# Fitting a nanobody to a GAF domain

How does a protein grip a surface where acidic side chains lie among small hydrophobic patches? Carboxylates give up water reluctantly unless they find a polar partner, while nonpolar groups need a close fit. This site, on a GAF domain-containing protein from Halobacteriales, poses both problems to a 113-residue nanobody.

The target sequence: MGPVAYRDQIYEIFADPNTEFETQIKQALDLGTEYLNLSVGFFTRITDGTQKILHATGDHPLIQPGESCPLDEAYCRRTIAIDSQLAIEDAHASTEIPDTAIETFGLGAYIGAKVIVGGEVYGTACFADTEPREDPFVDAERFFVELIADSVGKPSNGGATNENSHSTKSG

The starting nanobody: QVQLQESGGGLVQAGGSLRLSCAASGNTISTTSMGWYRQAPGKEREFVAAIARNDRKRYADSVKGRFTISRDNAKNTVYLQMNSLKPEDTAVYYCASISKKYWGQGTQVTVSS

Computed backbone of the complex, before any changes:
């Protein structure tokens, strides 16, 4: 399956009015692990210096729904600080990921994009593996991750993030 | 370079207790997130418990309330206290770093009825 087909599937997943938003997120994370050949996909909420895992796929013992950590120990700290996706082929060879995050989660490969809801940073959509990536992340892979993050942050038919849905009326 | 060594396994009757130890040799491994896994004969290796760098703990549903993971950073050692043991807990128990780059050799736990 080529990059365009994966992108089209993300559009189809989030456009399906018969699928609950939580299920759409899980399907997108599963598709991303397949496309990126990474073992973990996860979606986070970041508030008050804390990262909380809202959804996850894969078997990482500390990246499961409901788990949380200080943002200073999270890979996503850098992700929310930049305007593009963060793509790290090997965290042990990078200076962008703090040692405390590596010690906490043990991820070699990481790619993530921030999720914006109502103009504010809500969290991140991320994919990772304990093994480093041999080849660099290419532009199509980077765009794919951004598309998921954008799709989660811009609800079309059902509030993706019921806390900050402001599409018609502020509450 | 980093080596993990389990100890404390053995034969115990159902309802009994054992305490497993995982001693690490090497800098800072005891300050990273660590896990315990087990493998029964003919089965795949399965997650048992994890302790995050900041001491947050997670357990498999099958052991919650019976097992406790802990760490002594001064001794560079992770522990698994296993109480109310059942025959279903019979397995080789392994400790590992969260990255799964480093594994111990395993220690046999056998629970007889």
């Amino acid at each position: 399956m080529g990059p365009v087909a994966y992108r089209d599937q993300i559009y189809e997943i989030f456009a399906d009015p018969n699928t609950e938003f939580e299920t759409q997120i899980k399907q997108a994370l599963d598709l991303g692990t397949e496309y990126l050949n990474l073992s973990v996909g996860f979606f986070t909420r970041i508030t008050d210096g804390t990262q909380k895992i809202l959804h996850a796929t894969g078997d990482h013992p500390l990246i499961q729904p409901g788990e949380s950590c200080p943002l200073d120990e999270a890979y996503c700290r850098r992700t929310i600080a930049i305007d593009s996706q963060l793509a790290i082929e090997d965290a042990h060879a990078s200076t962008e990921i703090p040692d405390t995050a590596i010690e906490t989660f043990g991820l070699g490969a990481y790619i993530g994009a921030k999720v914006i809801v109502g103009g504010e940073v809500y969290g991140t959509a991320c994919f990772a593996d304990t093994e480093p990536r041999e080849d660099p992340f290419v532009d199509a892979e980077r765009f794919f991750v951004e598309l998921i993050a954008d799709s989660v942050g811009k609800p079309s038919n059902g509030g993706a993030t019921n806390e900050n849905s402001h599409s018609t009326k502020s509450g | 370079q980093v080596q993990l060594q389990e100890s404390g396994g053995g034969l115990v009757q159902a309802g009994g207790s054992l305490r497993l130890s995982c001693a690490a040799s090497g800098n800072t491994i005891s300050t990273t997130s660590m896990g315990w896994y087990r493998q029964a004969p003919g089965k795949e290796r399965e997650f048992v418990a994890a302790i995050a760098r900041n001491d947050r703990k997670r357990y498999a549903d099958s052991v919650k309330g019976r097992f406790t993971i802990s760490r002594d950073n001064a001794k560079n050692t992770v522990y698994l206290q296993m109480n109310s043991l059942k025959p279903e807990d019979t397995a080789v128990y392994y400790c590992a770093s969260i990255s799964k780059k480093y594994w111990g050799q395993g220690t046999q736990v056998t629970v007889s009825s």

Nothing here is measured: the structures are predicted, and every effect on binding is judged from those models. Numbering runs sequentially along each chain, without an antibody scheme. Mutated residues always belong to the binder, and the partners they contact belong to the target. Each candidate is built from, and compared with, the best so far, called the working design.

## Lys101Arg

Lys101, in the binder's CDR3, has no steady partner on the target. Does Lys101Arg compromise binding? It doesn't; it strengthens predicted binding, and the candidate becomes the working design.

Arg101 settles against the target's His92, although the binder's Arg53 leaves Thr104. The broad, flat guanidinium group probably offers the histidine ring a better surface than lysine can.

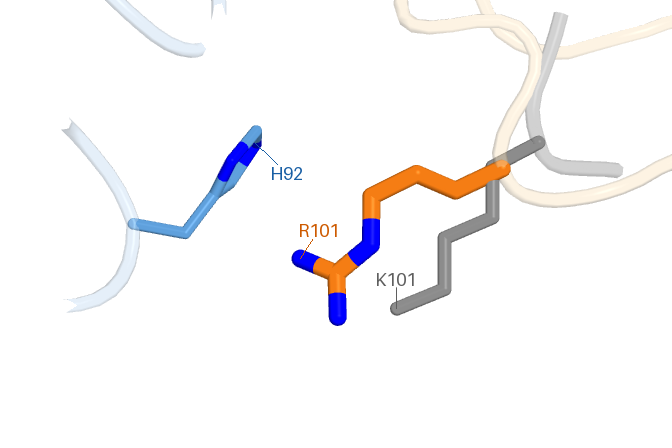
Lys101Arg beside His92, with the old side chain gray, the new one orange and target residues blue, as in the other close-ups. Only one of the repeated predictions is pictured each time, with dashes for its possible hydrogen bonds; the text goes by what most predictions agree on, which may be fewer bonds.

## Thr31Asn and Thr32Ile

Both CDR1 threonines only graze the target's Glu103. With Thr31Asn and Thr32Ile, does the candidate retain, exceed or fall short of the working design's binding? It is predicted to exceed it, and both mutations carry forward.

Both new side chains rest on Glu103, and Asn31 hydrogen-bonds to it. The binder's Arg58 gains a salt bridge to Glu67, while its Ile98 leaves Pro61 and Leu62. Covering the glutamate more fully may explain the gain, but neither mutation can claim it alone.

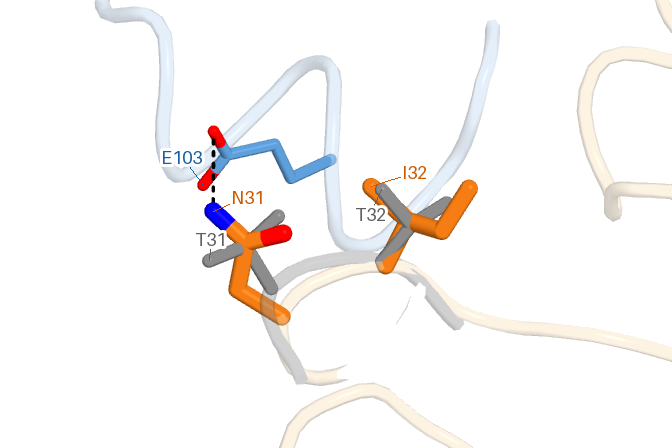
Thr31Asn and Thr32Ile beside the target's Glu103.

## Ser30Gly

Ser30 in CDR1 makes no lasting contact. True or false: with Ser30Gly, the nanobody no longer binds as well? False; it is predicted to bind about as well, and the working design stays.

Gly30 also touches nothing consistently, which probably explains the tolerance. Other contacts shuffle, and the binder's Asn31 loses its hydrogen bond to Glu103, hinting that this bond is dispensable.

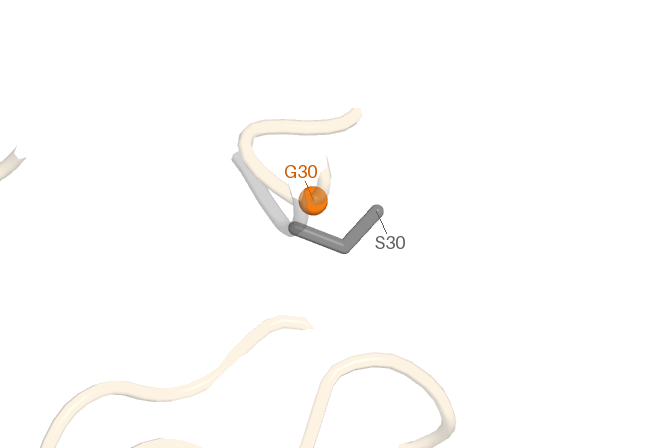
Ser30Gly, with no target residue near enough to be drawn.

## Ser99Tyr

Ser99 in CDR3 lies against the target's Gly106. What does Ser99Tyr do to binding? The predicted effect is strongly unfavourable, and serine stays.

The candidate yields no reliable bound structure. Lying against glycine means approaching the target's backbone closely, so an aromatic ring probably lacks room.

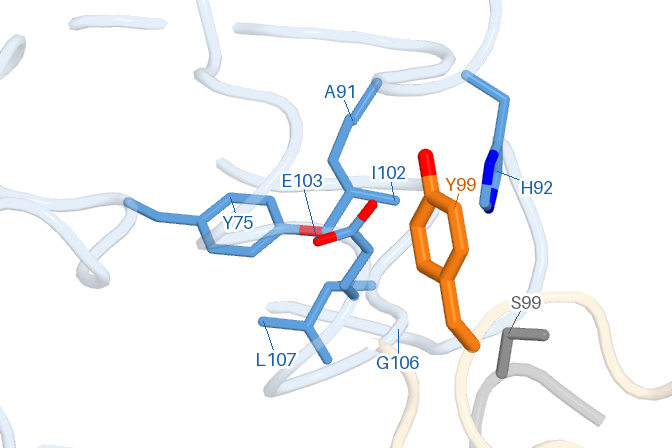
Ser99Tyr laid onto the earlier design's pose, near target residues including His92, Glu103, Gly106 and Leu107.

## Ser33Val, Ala50Leu and Arg101Lys

Ser33 in CDR1 hydrogen-bonds to the backbone of the target's Glu103 and Thr104, and rests on Thr104. Ala50 in CDR2 touches Pro61, and Arg101 both packs against and hydrogen-bonds to His92. How does a candidate with Ser33Val, Ala50Leu and Arg101Lys bind? Far more weakly, the prediction says, so it is set aside.

No dependable pose emerges. Valine lacks serine's hydroxyl, leucine may crowd Pro61, and lysine undoes an earlier gain; their shares cannot be separated.

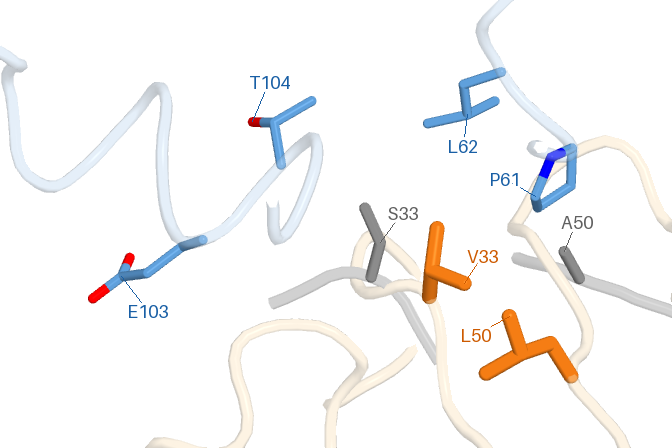
Ser33Val and Ala50Leu with the target's Pro61, Leu62, Glu103 and Thr104.

## Ile32Tyr and Arg58Lys

Ile32 leans on the target's Glu103. Arg58, in CDR2, forms a salt bridge with Glu67, touches Gln64 and hydrogen-bonds to the Pro61 backbone. Do Ile32Tyr and Arg58Lys compromise binding? Yes, predicted binding is compromised, and neither is kept.

Tyr32 still meets Glu103, but the neighbouring Asn31 loses its hydrogen bond. Lys58 keeps the salt bridge and packs on Glu67, giving up Pro61 and Gln64. The ring may fit CDR1 less well, though this pair alone cannot assign the cost.

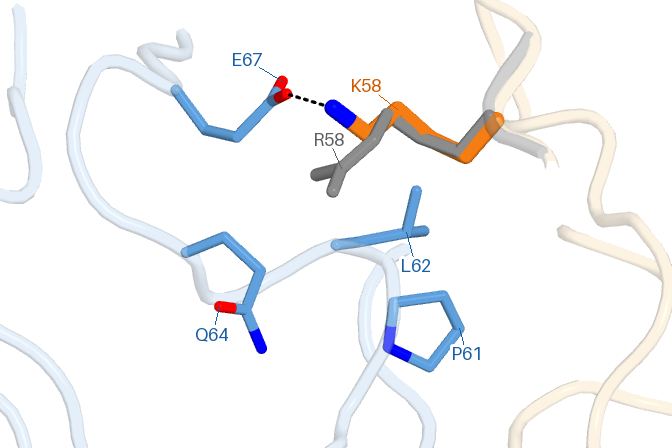
Arg58Lys with the target's Pro61, Leu62, Gln64 and Glu67.

## Arg53Asn and Ile98Leu

Arg53 in CDR2 forms salt bridges with the target's Glu73 and Glu103 and touches Thr100. Ile98 in CDR3 contacts His60 and Phe105. With Arg53Asn and Ile98Leu, is binding retained, exceeded or reduced? In the model it falls far short, and the working design stands.

Asn53 reaches only Thr104, with a hydrogen bond, while Leu98 shifts to Pro61 and Leu62. The binder's Ser33 stops packing on Thr104. Removing a positive charge from between acidic residues is a likely cost, but leucine's shape may contribute.

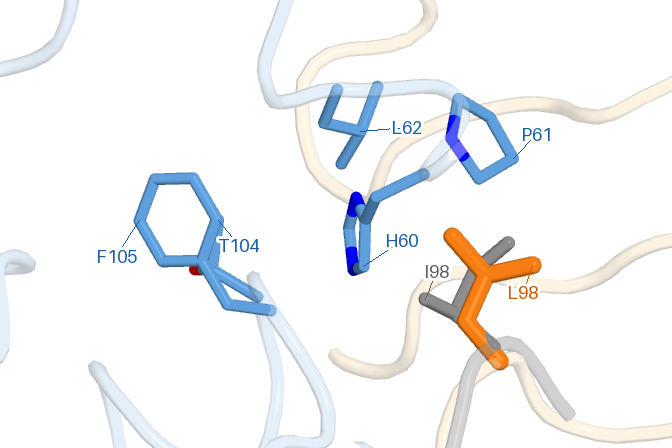
Ile98Leu among the target's His60, Pro61, Leu62, Thr104 and Phe105.

## Ser33Arg

Ser33 holds the target's backbone at Glu103 and Thor104's stretch of helix. True or false: with Ser33Arg, the nanobody binds less well? True, it is predicted to bind far less well, and serine remains.

The model cannot place this candidate with confidence. A positive charge near Glu103 sounds attractive, but where the two backbones meet there is probably no space for arginine.

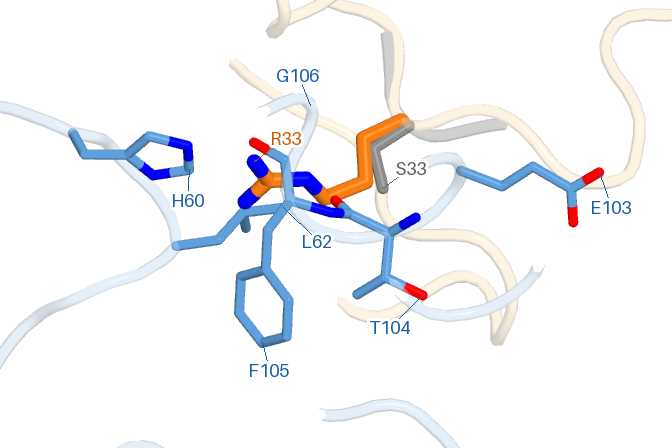
Ser33Arg laid onto the earlier design's pose, near target residues including Glu103, Thr104 and Phe105.

## Asn31Thr and Arg58Lys

Asn31 hydrogen-bonds to the target's Glu103, and Arg58 spans Pro61, Gln64 and Glu67. What is the effect of Asn31Thr with Arg58Lys? Neutral: predicted binding is essentially unaltered, and the working design is unchanged.

Thr31 merely brushes Glu103, while Lys58 touches Pro61 and keeps the Glu67 salt bridge. Lysine thus seems an adequate substitute, which casts suspicion on Tyr32 for the earlier loss.

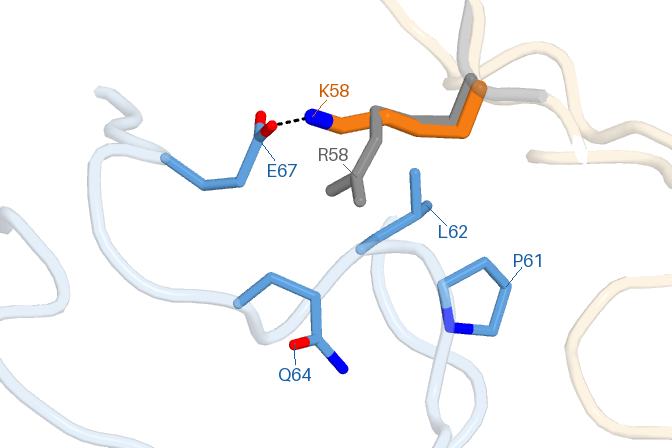
Arg58Lys beside the target's Pro61, Leu62, Gln64 and Glu67.

## Arg58Ser

Arg58 pairs its charge with the target's Glu67 and also contacts Pro61 and Gln64. How does the Arg58Ser candidate bind by comparison? Much more weakly, according to the prediction, so arginine stays.

Ser58 still hydrogen-bonds to the Pro61 backbone, but Glu67 and Gln64 are lost, as is the packing of the binder's Ser33 on Thr104. Since lysine is tolerated, the important feature appears to be a positive charge on a long side chain.

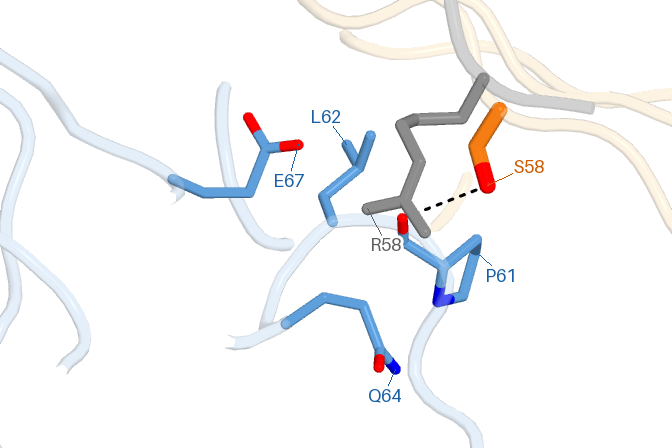
Arg58Ser with the target's Pro61, Leu62, Gln64 and Glu67.

## Arg53Val and Ile98Met

Arg53 bridges the target's Glu73 and Glu103, while Ile98 sits against His60 and Phe105. Do Arg53Val and Ile98Met compromise binding? Yes, severely in the model, and both are dropped.

Val53 touches only Thr104. Met98 keeps His60 but trades Phe105 for Pro61. Lost charge pairing is again a plausible cause, though again position 98 changes too.

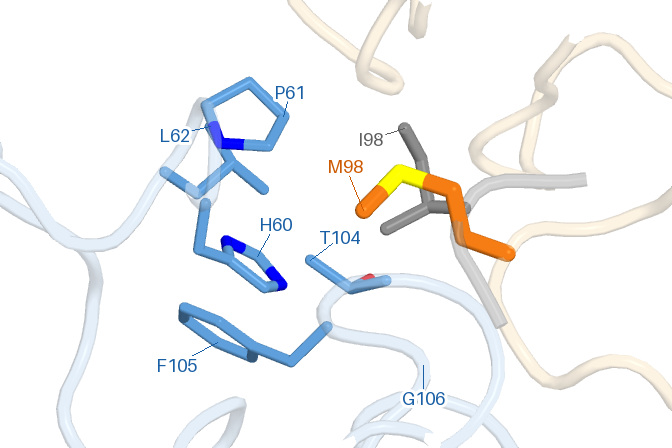
Ile98Met among the target's His60, Pro61, Leu62, Thr104, Phe105 and Gly106.

## Arg56His, Arg58His and Ile98Leu

The CDR2 residues Arg56 and Arg58 both form salt bridges with the target's Glu67; Ile98 contacts His60 and Phe105. Does a candidate with Arg56His, Arg58His and Ile98Leu retain, exceed or fall short of present binding? It is predicted to fall far short and is discarded.

There is no trustworthy pose to inspect. Histidine is shorter than arginine and mostly uncharged at neutral pH, so Glu67 probably loses its partners. Leucine's role remains unresolved.

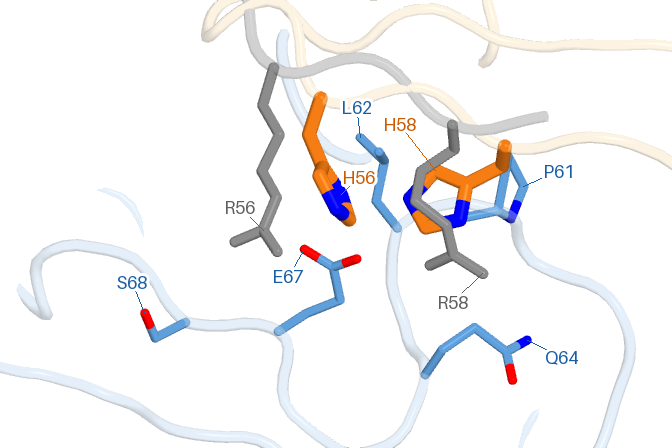
Arg56His and Arg58His near target residues including Pro61, Gln64, Glu67 and Ser68.

## Asn31Thr and Ser99Asn

Asn31 bonds to the target's Glu103, and Ser99 rests on Gly106. True or false: Asn31Thr with Ser99Asn weakens binding? True, the computed loss is large, and neither carries forward.

Thr31 hardly reaches Glu103, and Asn99 still touches Gly106. Elsewhere, the binder's Ser33 stops packing on Thr104 and its Arg58 releases the Pro61 backbone. Because Thr31 was tolerated earlier, Asn99 is the likelier cause: even modest extra bulk may push the partners apart.

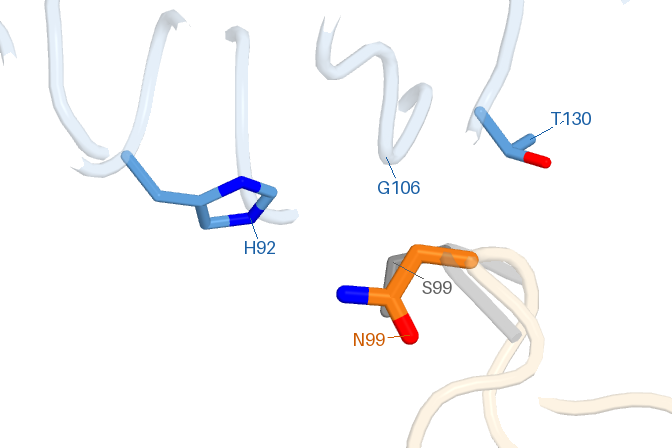
Ser99Asn with the target's His92, Gly106 and Thr130.

## Arg58Glu, Ile98Pro and Ser99Val

Arg58 pairs with the target's Glu67, Ile98 meets His60 and Phe105, and Ser99 meets Gly106. What do Arg58Glu, Ile98Pro and Ser99Val do together? Predicted binding suffers badly, and the working design holds.

No convincing complex is found. Glutamate could repel Glu67, proline could distort CDR3, and valine could crowd Gly106; any might suffice.

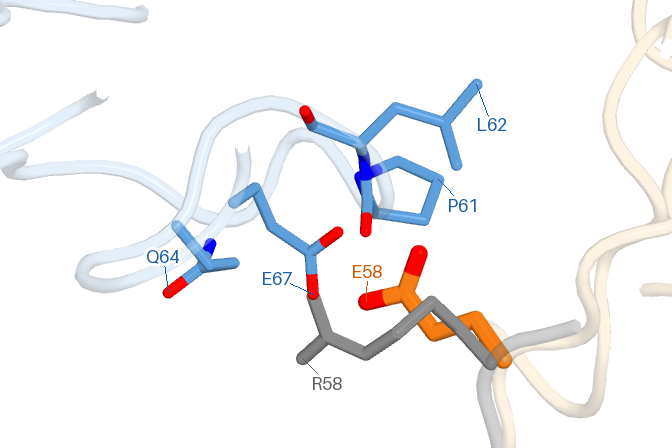
Arg58Glu laid onto the earlier design's pose, near the target's Pro61, Leu62, Gln64 and Glu67.

## Ala52Val, Lys57Thr and Arg58Lys

In CDR2, Ala52 touches the target's Leu62, Lys57 has no regular partner, and Arg58 reaches Pro61, Gln64 and Glu67. How does a candidate with Ala52Val, Lys57Thr and Arg58Lys bind? More tightly, by prediction, and it becomes the working design.

Val52 packs on Leu62, Thr57 stays clear of the target, and Lys58 rests on Glu67 with the salt bridge intact. The binder's Asn31 loses its hydrogen bond, Ala50 leaves Pro61, and Ile98 leaves His60. Valine's larger nonpolar surface may suit Leu62, but no candidate isolates it, and the contacts alone do not explain the gain.

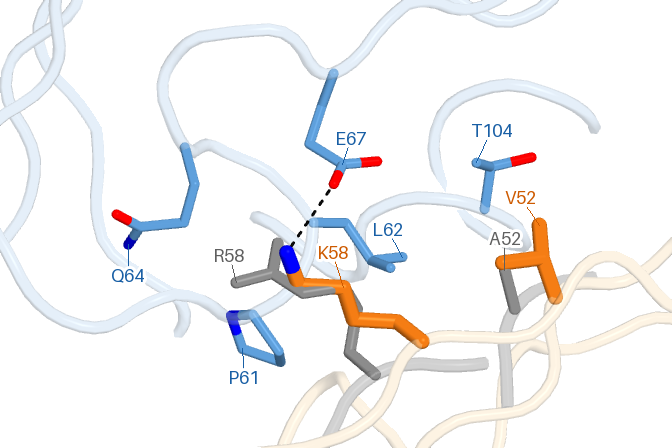
Ala52Val and Arg58Lys with the target's Pro61, Leu62, Gln64, Glu67 and Thr104.

## Arg53Leu and Lys100Ser

Arg53 now forms a salt bridge with the target's Glu103 and lies across Thr100 and Thr104. The binder's Lys100, in CDR3, skims Asp59 and Thr130. Do Arg53Leu and Lys100Ser compromise binding? Yes, the predicted drop is steep, and both are rejected.

Leu53 contacts only Glu73, a poor partner for a hydrocarbon, and Ser100 scarcely reaches Thr130. The binder's Asn31 regains its bond to Glu103, while Lys58 stops packing on Glu67. Losing Arg53 probably matters most, although both mutations remove positive charge.

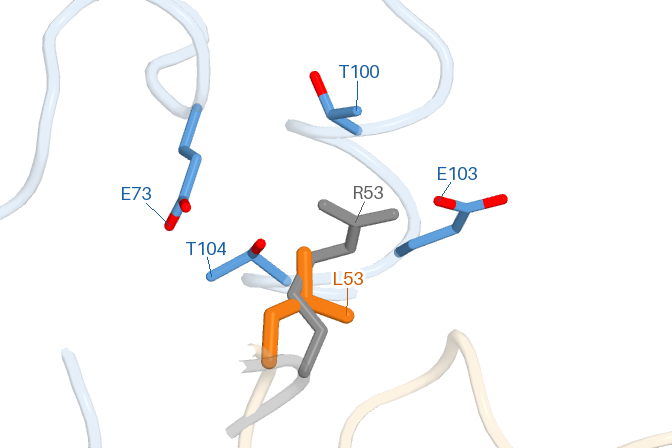
Arg53Leu with the target's Glu73, Thr100, Glu103 and Thr104.

## Lys58Ser

Lys58 packs against the target's Glu67 and pairs with its charge. Does Lys58Ser retain, exceed or fall short of the working design's binding? It falls far short in the prediction, so lysine stays.

Ser58 hydrogen-bonds to the Pro61 backbone but loses Glu67. As with Arg58Ser, that bond appears unable to replace the salt bridge.

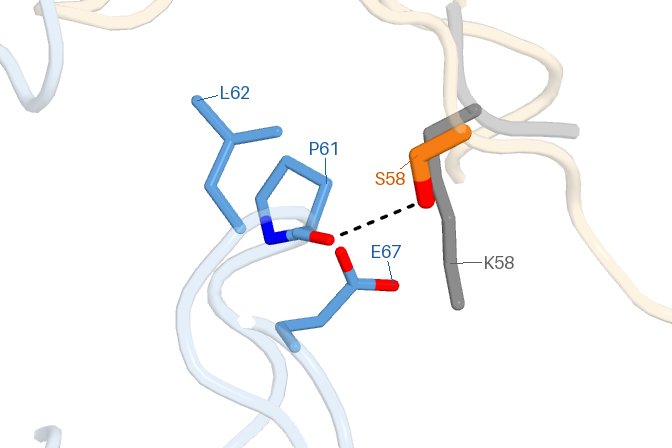
Lys58Ser with the target's Pro61, Leu62 and Glu67.

## What this target asks of a binder

The best design carries Thr31Asn, Thr32Ile, Ala52Val, Lys57Thr, Arg58Lys and Lys101Arg. Its modelled interface is confident, and its predicted binding is far better than the starting nanobody's.

Its sequence: QVQLQESGGGLVQAGGSLRLSCAASGNTISNISMGWYRQAPGKEREFVAAIVRNDRTKYADSVKGRFTISRDNAKNTVYLQMNSLKPEDTAVYYCASISKRYWGQGTQVTVSS

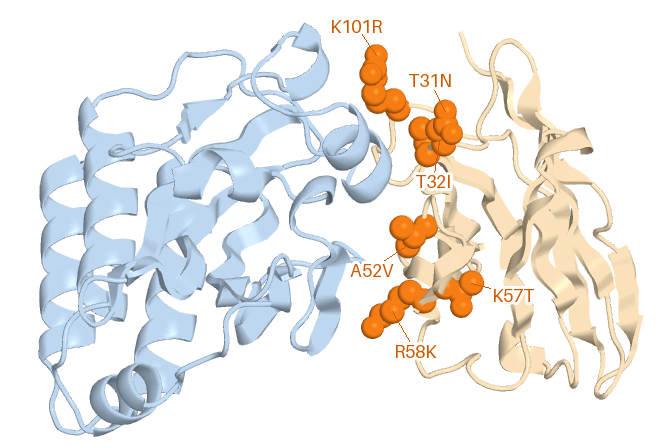
The whole final complex, with the target pale blue, the binder pale orange and side chains that differ from the start as orange spheres.

The predictions favour long, positive side chains facing the target's acids: lysine or arginine at binder position 58 for Glu67, and arginine at 53 for Glu103, although Arg53 is never changed alone. Arginine at 101 suits the target's His92, and the binder's Asn54 adds a hydrogen bond to Glu73.

They favour serine at binder positions 33 and 99, where the target's backbone comes close, around Glu103 to Gly106. Nonpolar residues complete the modelled fit: Phe47 on the target's Pro61, Val52 and Ile98 on Leu62, and Ile32 against Glu103, though their individual contributions are untested. Binder positions 30 and 31 seem more forgiving.

Above all, the predictions argue against adding bulk at 33 or 99, and against removing the positive charge at 53 or 58.